# Side-chain choices in a minibinder for a putative pre-16S rRNA nuclease

The binder covers a two-part surface on its target, a bacterial putative pre-16S rRNA nuclease. One part is a loop running into a strand, with charged side chains and exposed backbone. Beside it lies a helical face with hydrophobic residues at its center and acidic ones at its edges.

Target sequence: MKTYLGIDYGKSKIGLAKGTDETRVATPMRILENNEKAIKLLDEIVDINEIDEIVVGYPLSLSGEVGPQAREVDAFIEEVAQAIDKPVNKQDERFSSRSAVSKGDDDASAAALILQTYLERISNN

The starting design, a 63-residue minibinder with three helices: HRERERERERERERENTRELITAGRFWYAFYKKKGLSMAAIRTKLTQMLNRSPNFNRILRRLQ

Modelled complex:
């Protein structure tokens, strides 16, 4: 059994969700402020919750190109990789999370959708 | 040895059942907020939770 942390990265807030490959369902966990303490708090969350792998939503343009938002996520992933010794996987947000995500969803719900999509992909081949 | 392994397995199954109920409650509310019909929600939850022997019980508890 592996435990996964789903992340919806934003400039002001970071949404978190959790799930396992045993149950294959994700649920929202919490929302962090995106400030200088965020990476340290994330490391503590990873340790306390025994997270094995991290999944970060990756906001490609509709054409599949890396835009400004995706480059911000790449910088965030680099910070995570330096501070937290866990694999980081990108989940393309074009594929399914865009069809269900709308204005008004909180960041933790968005993180749950990201992670749920990932868990379904690795389950179904 | 075997008794401890059986007890750990039963505890894991109980935890998994609780996780599936929690997830079912969240996703039911999520899809209902998106305006999906009850039939569409049942289809989405069935696809998501199809490994649970307790799916029908979970669905009844969400209503």
């Amino acid at each position: 059994m592996k435990t996964y942390l789903g992340i919806d990265y934003g400039k002001s807030k970071i949404g978190l969700a959790k799930g396992t490959d045993e149950t294959r369902v994700a649920t929202p966990m919490r929302i962090l402020e995106n400030n200088e303490k965020a990476i340290k708090l994330l490391d503590e969350i990873v340790d306390i919750n025994e997270i094995d792998e991290i999944v970060v939503g990756y906001p490609l343009s509709l054409s599949g190109e890396v835009g400004p938002q995706a480059r911000e996520v790449d910088a965030f992933i680099e910070e995570v990789a330096q501070a937290i010794d866990k694999p980081v996987n990108k989940q393309d947000e074009r594929f399914s999370s865009r069809s269900a995500v709308s204005k008004g969803d909180d960041d933790a719900s968005a993180a749950a959708l990201i992670l749920q999509t990932y868990l379904e992909r690795i389950s179904n081949n | 040895h075997r008794e401890r392994e059986r007890e750990r397995e039963r505890e894991r199954e109980r935890e998994n059942t609780r996780e599936l109920i929690t997830a079912g409650r969240f996703w039911y509310a999520f899809y209902k907020k998106k305006g999906l019909s009850m039939a569409a929600i049942r289809t989405k939850l069935t696809q998501m939770l199809n490994r649970s022997p307790n799916f029908n019980r979970i669905l009844r508890r969400l209503q």

All structures and binding effects here are inferred by computation, not observed in experiments.

The binder's first helix supplies most of the starting interface. Its Asn16, Glu19, Leu20 and Ala23 follow the target loop, while its Phe26, Trp27, Phe30 and Lys34 reach toward the helical face. Each mutant is made from and compared with the running best, initially the starting design.

## M48V

There is reason to expect that M48V weakens binding. Met48, on the binder's second helix, rests against target Gln116, whereas valine touches target Val25 instead. The short, branched side chain probably lacks the reach to engage the target helix. Methionine stays.

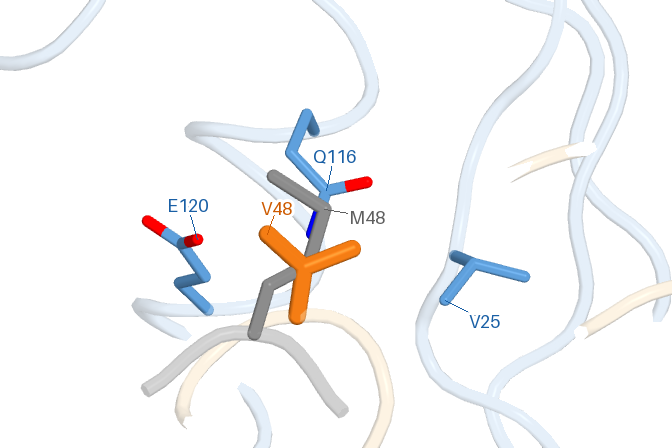
M48V near target Val25, Gln116 and Glu120, with the old side chain gray, the new one orange and target residues blue. Here and below, any dashes link polar atoms that lie close in one sampled model; the text counts only contacts that most of the models share.

## E19H, F30E and R51A

Evaluated together, E19H, F30E and R51A are predicted to hurt binding severely. The original side chains meet target Thr23, Ala100 and Arg24, respectively, but the mutant cannot be placed reliably on the target. Exchanging a hydrophobic ring for a carboxylate may be costly, although no single substitution can be blamed.

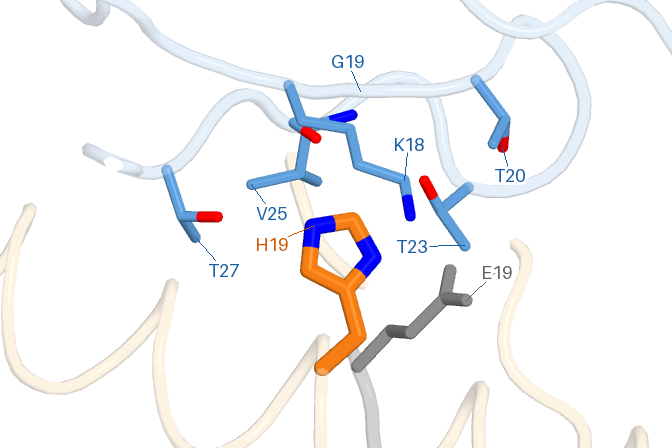
E19H with target Thr20, Thr23, Val25 and Thr27.

## F30H

Carrying F30H, the modelled complex appears less stable than the running best. Binder Phe30 lies against target Ala100; with histidine, the binding arrangement becomes uncertain. A smaller, more polar ring is plausibly a poorer partner for alanine's methyl group.

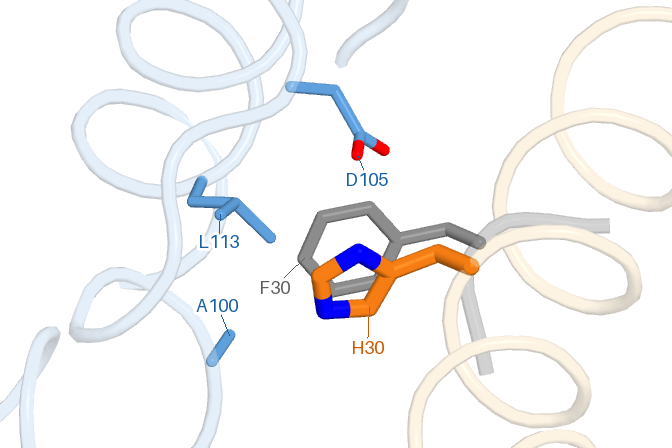
F30H beside target Ala100, Asp105 and Leu113.

## N16P, F26Y and F30N

After N16P, F26Y and F30N, predicted affinity is much lower. In the running best, binder Asn16 hydrogen-bonds to target Glu22, and the two phenylalanines cover target Pro28, Ser109, Ala112 and Ala100. The mutant has no dependable geometry. Proline may disrupt the first helix, while the other substitutions add polarity to largely nonpolar contacts, but these effects cannot be separated.

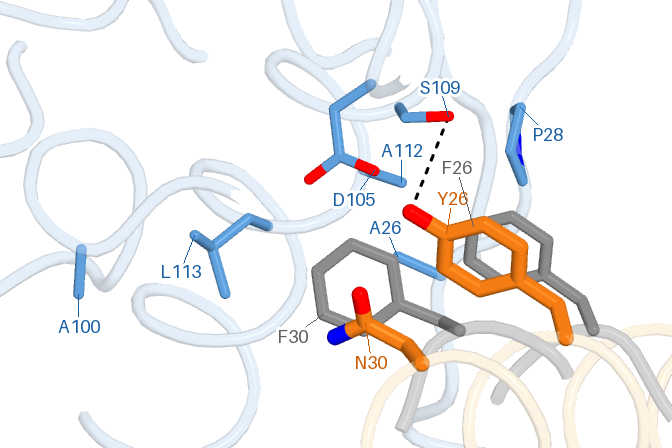
F26Y and F30N with target Pro28, Ala100, Ser109 and Ala112.

## R51V

Consider R51V. Relative to the running best, computed affinity is neither clearly raised nor lowered. Arg51, on the binder's second helix, sits against the similarly charged target Arg24. Valine removes that repulsion and touches target Thr23 and Arg24, but binder Asn16 loses its packing against target Glu22. The effects may cancel, and arginine is retained.

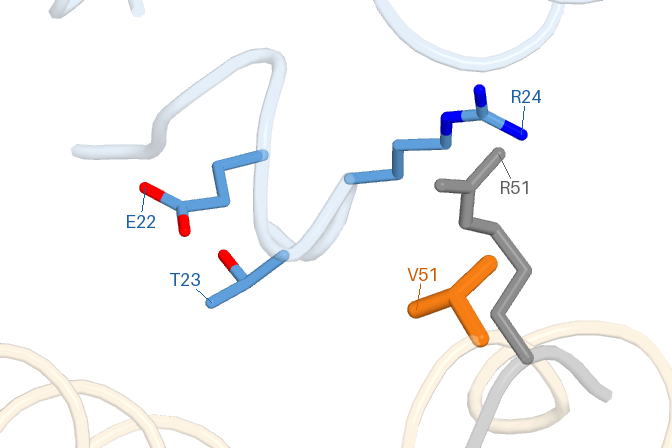
R51V next to target Glu22, Thr23 and Arg24.

## A23Y, F26Q and K34V

A23Y, F26Q and K34V together are expected to make binding much weaker. Binder Ala23 originally fits against target Val25, where tyrosine may be too bulky. The other substitutions remove the ring beside target Pro28 and the charge paired with target Asp105. With no trustworthy model of the mutant complex, each remains a possible cause.

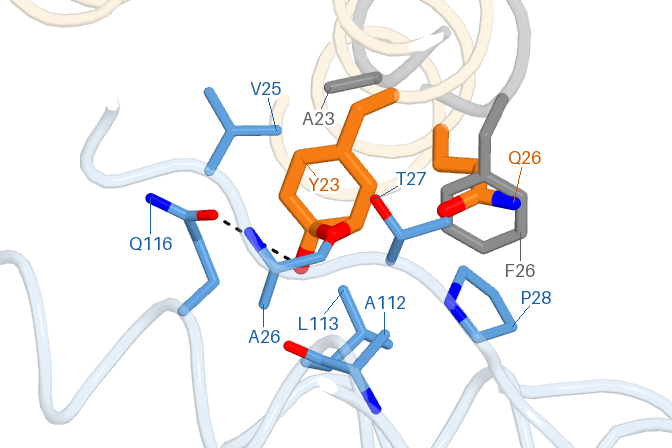
A23Y and F26Q among target Val25, Pro28, Ala112 and Gln116.

## M48H

In the computed evaluation, M48H neither helps nor hurts binding appreciably. Histidine preserves methionine's contact with target Gln116 and hydrogen-bonds to target Glu120, as binder Gln47 now does too. Meanwhile, binder Asn16 stops packing against target Glu22. New hydrogen bonds need not bring a gain, since they often replace bonds to water. Methionine stays.

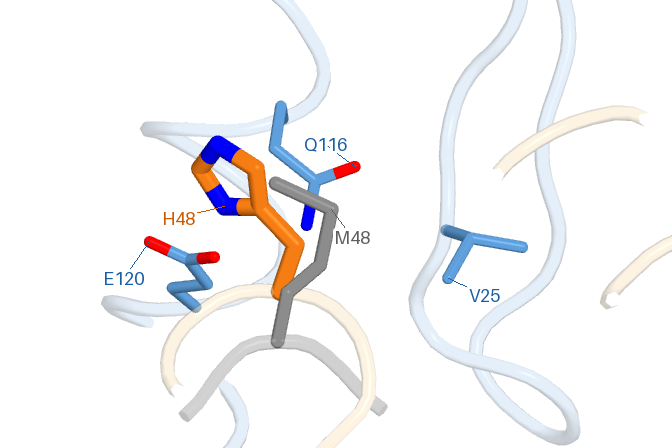
M48H with target Val25, Gln116 and Glu120.

## L59K

With L59K, the predicted complex appears about as stable as the running best. Neither residue at this third-helix position makes a lasting contact with the target, which probably explains the tolerance. The substitution is not carried forward.

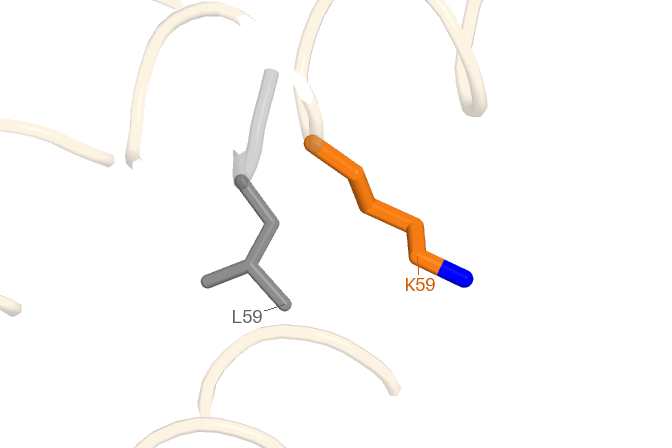
L59K, with no target residue near enough to draw.

## F26D

After F26D, modelled affinity is far lower. Binder Phe26 bridges the target's strand and helix by touching Pro28, Ser109 and Ala112, while the mutant finds no convincing placement. Aspartate probably cannot fill this space, and burying its charge would be costly.

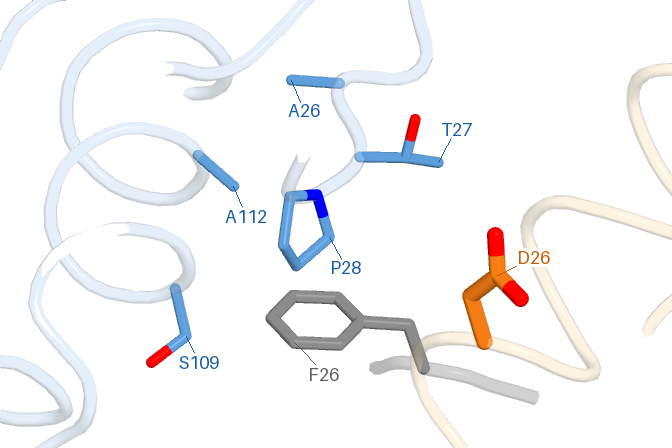
F26D facing target Pro28, Ser109 and Ala112.

## K34D

Consider K34D, which lowers predicted affinity. Binder Lys34 forms a salt bridge with target Asp105 and hydrogen-bonds to target Ser102 and the Ala100 backbone. Aspartate only grazes target Arg98 and Ser102, and binder Arg12, Asn16 and Glu19 lose packing against the target loop. Reversing the charge likely loosens an anchor for the whole helix.

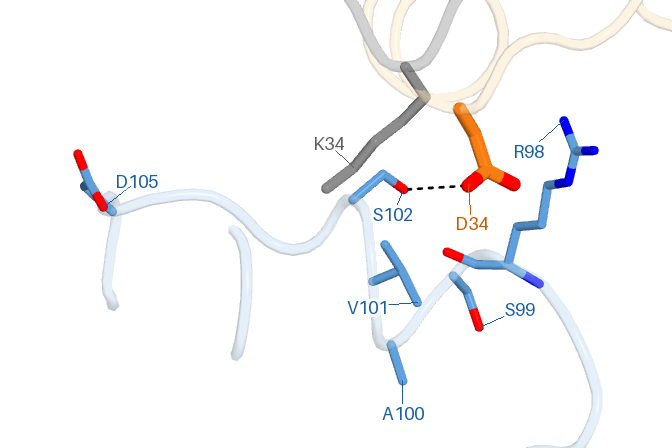
K34D near target Arg98, Ala100, Ser102 and Asp105.

## L20F, K44R and N54A

There is reason to expect that L20F, K44R and N54A together make binding much stronger. Binder Phe20 touches target Thr23 and Val25, as leucine did, and position 44 has no persistent contact before or after. On the third helix, however, Ala54 replaces an unengaged asparagine, nestles against target Glu22 and Thr23, and forms a backbone-to-backbone hydrogen bond with that glutamate. A small side chain may let the main chains approach, though this mutant does not isolate its effect.

Elsewhere, binder Arg51 gains a salt bridge with target Glu120, and binder Thr22 meets target Thr27. Binder Asn16 and Phe30 let go of target Glu22 and Ala100, respectively. All three substitutions enter the new running best.

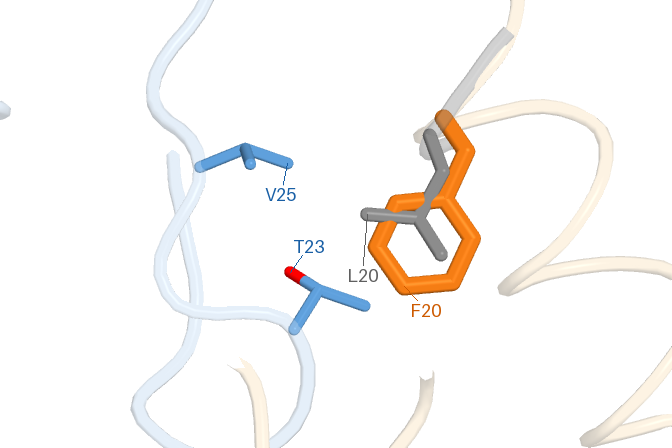
L20F beside target Thr23 and Val25.

## T22I, R51H and A54V

Assessed as a set, T22I, R51H and A54V greatly hurt predicted binding. Binder Ile22 only brushes target Thr27, where threonine had packed. Binder His51 trades the salt bridge with target Glu120 for hydrogen bonds to target Arg24 and Asn124. Binder Val54 still touches target Glu22 but lacks the backbone hydrogen bond. Any of these losses could contribute.

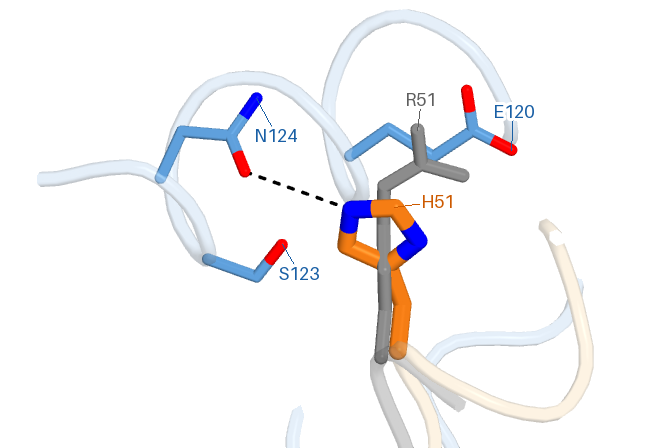
R51H with target Glu120, Ser123 and Asn124.

## M48S

Carrying M48S, the computed complex appears less stable than the running best, in which binder Met48 spans target Val25 and Gln116. Serine instead hydrogen-bonds to target Arg98, which binder Trp27 and Tyr31 also engage. These additions apparently do not repay the lost packing. Like valine, and unlike histidine, serine fails to reach target Gln116.

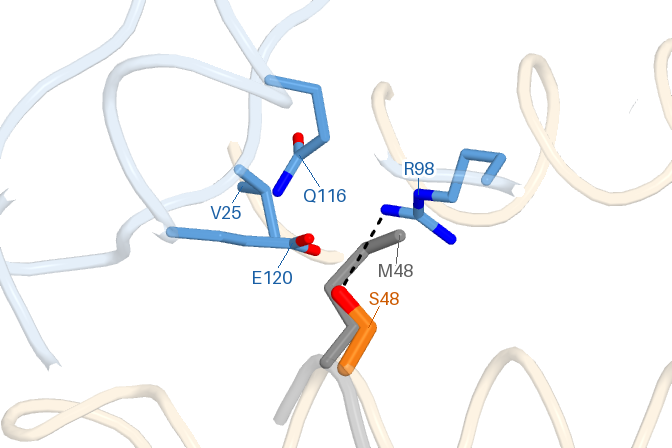
M48S among target Val25, Arg98, Gln116 and Glu120.

## F20L

After F20L, predicted affinity is higher. Leucine keeps the contacts with target Thr23 and Val25, and binder Asn16 regains its hydrogen bond to target Glu22. Binder Glu19 loses a hydrogen bond to target Thr23, and binder Ala54 loses packing against target Glu22, yet the smaller leucine seems to suit the loop better.

This mutant becomes the running best. Because it restores the original residue, it also assigns the earlier gain to K44R and N54A as a pair.

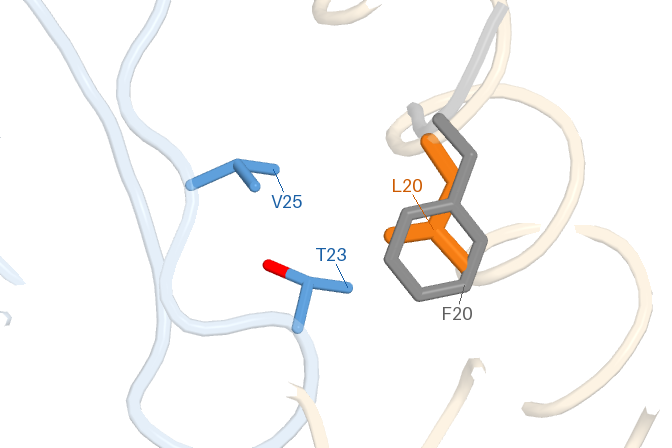
F20L next to target Thr23 and Val25.

## F26I

Consider F26I. Relative to the running best, expected affinity is sharply lowered. Isoleucine touches Thr27 and Pro28 on the target strand but loses Ser109 and Ala112 on its helix, although binder Phe30 picks up target Val101. Hydrophobicity alone seems insufficient without the ring's reach.

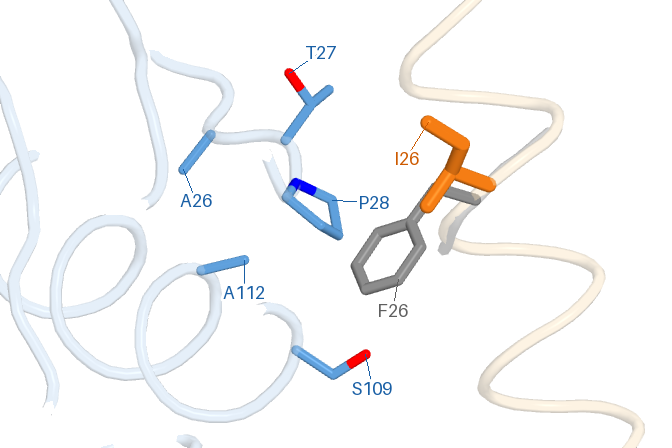
F26I with target Thr27, Pro28, Ser109 and Ala112.

## N16R

N16R is expected to make binding much weaker. Arginine replaces asparagine's hydrogen bond to target Glu22 with a salt bridge, and binder Arg12 pairs with the same glutamate. However, binder Arg51 loses target Glu120, and binder Ser52 loses its hydrogen bond to the target Thr23 backbone. The longer side chain may shift the binder, gaining local attraction at the expense of overall fit.

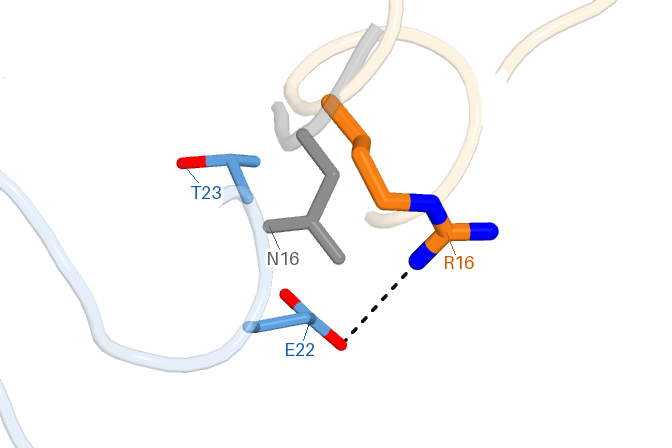
N16R beside target Glu22 and Thr23.

## E19F

When binding is computed for E19F, the substitution hurts it badly. Glutamate rests against target Thr23, and phenylalanine extends this contact to target Val25 and Thr27. Binder Arg12 gains a salt bridge to target Glu22, but binder Ala23 loses target Val25, and binder Arg51 leaves target Glu120 for the positively charged target Arg24. The ring plausibly wedges the interface out of alignment.

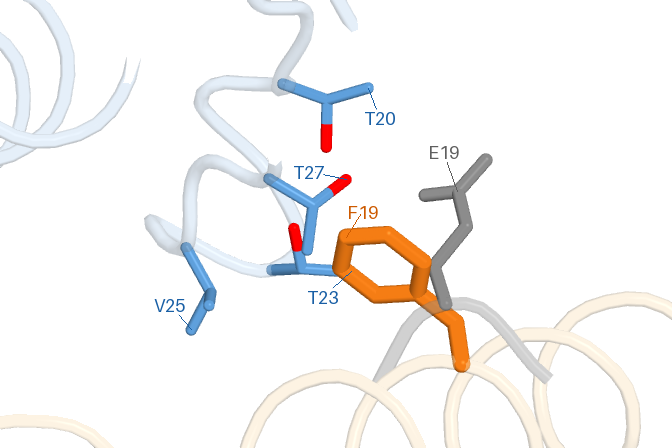
E19F near target Thr20, Thr23, Val25 and Thr27.

## R12V, F30S and A54Q

Carrying R12V, F30S and A54Q, the modelled complex appears far less stable than the running best. Beforehand, binder Arg12 only skims target Met1 and Glu22, and binder Phe30 lightly touches target Asp105 and Leu113. Binder Ala54 sits close against the target loop, where glutamine might not fit. The mutant's placement is too uncertain for contacts to explain the loss.

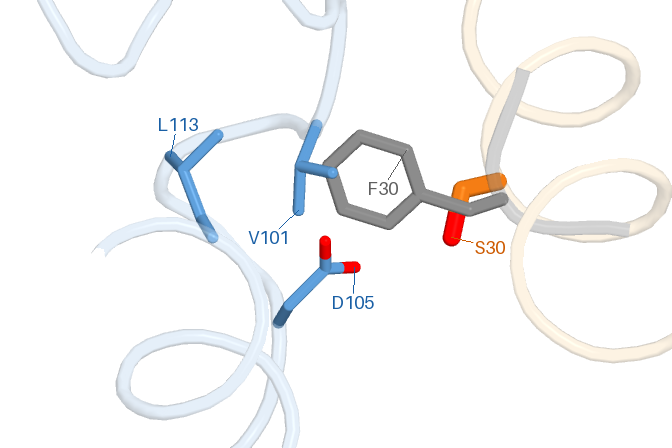
F30S with target Val101, Asp105 and Leu113.

## A54M

After A54M, predicted affinity is much lower. Alanine's backbone hydrogen bond to target Glu22 and its packing against target Thr23 disappear, and methionine forms no stable contact in return. Binder Leu20 also loses target Thr23, and binder Arg51 loses target Glu120. This single substitution supports the inference that close approach to the loop requires a small residue.

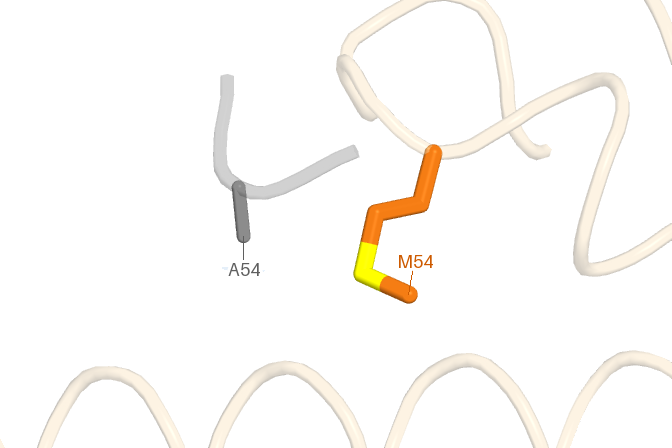
A54M, with the old binder overlaid on the new pose and no target residue close enough to draw.

## What the target wants from a binder

The best design overall comes from the F20L mutant. It differs from the start only by K44R and N54A, and is predicted to bind far better, with a confidently modelled interface.

Final sequence: HRERERERERERERENTRELITAGRFWYAFYKKKGLSMAAIRTRLTQMLNRSPAFNRILRRLQ

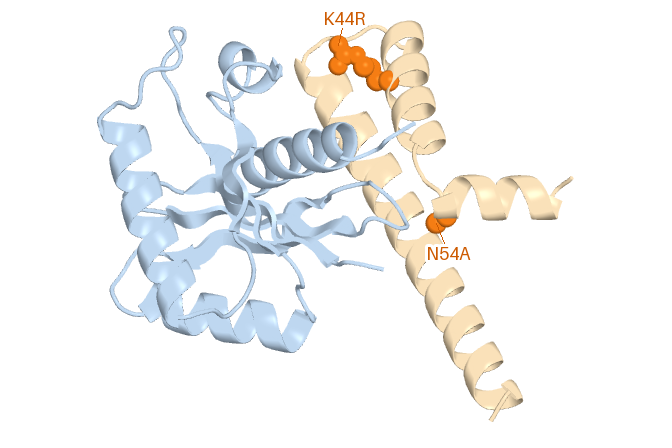
The final complex, with the target pale blue, the binder pale orange and side chains that differ from the start as orange spheres.

Along the target loop, the predictions favor a close fit of modest side chains. Binder Ala54 pairs its backbone with target Glu22, binder Asn16 and Arg57 add polar contacts to that residue, and binder Glu19, Leu20 and Ala23 cover target Thr23 and Val25.

Against the helical face, they favor reach: phenylalanine at binder position 26, and methionine or histidine at 48 to meet target Gln116. Binder Trp27 contacts target Ala112, Leu113 and Gln116 and bonds to the target Ala26 backbone, though no mutant tests it. Phenylalanine also remains the preferred choice at binder position 30, despite its light final contact.

At the edges, the models pair binder Lys34 with target Asp105 and binder Arg51 with target Glu120. They disfavor an acid at binder position 26 or 34, a short residue at 48, and added bulk at 16, 19, 20 or 54, even when that bulk creates new local contacts.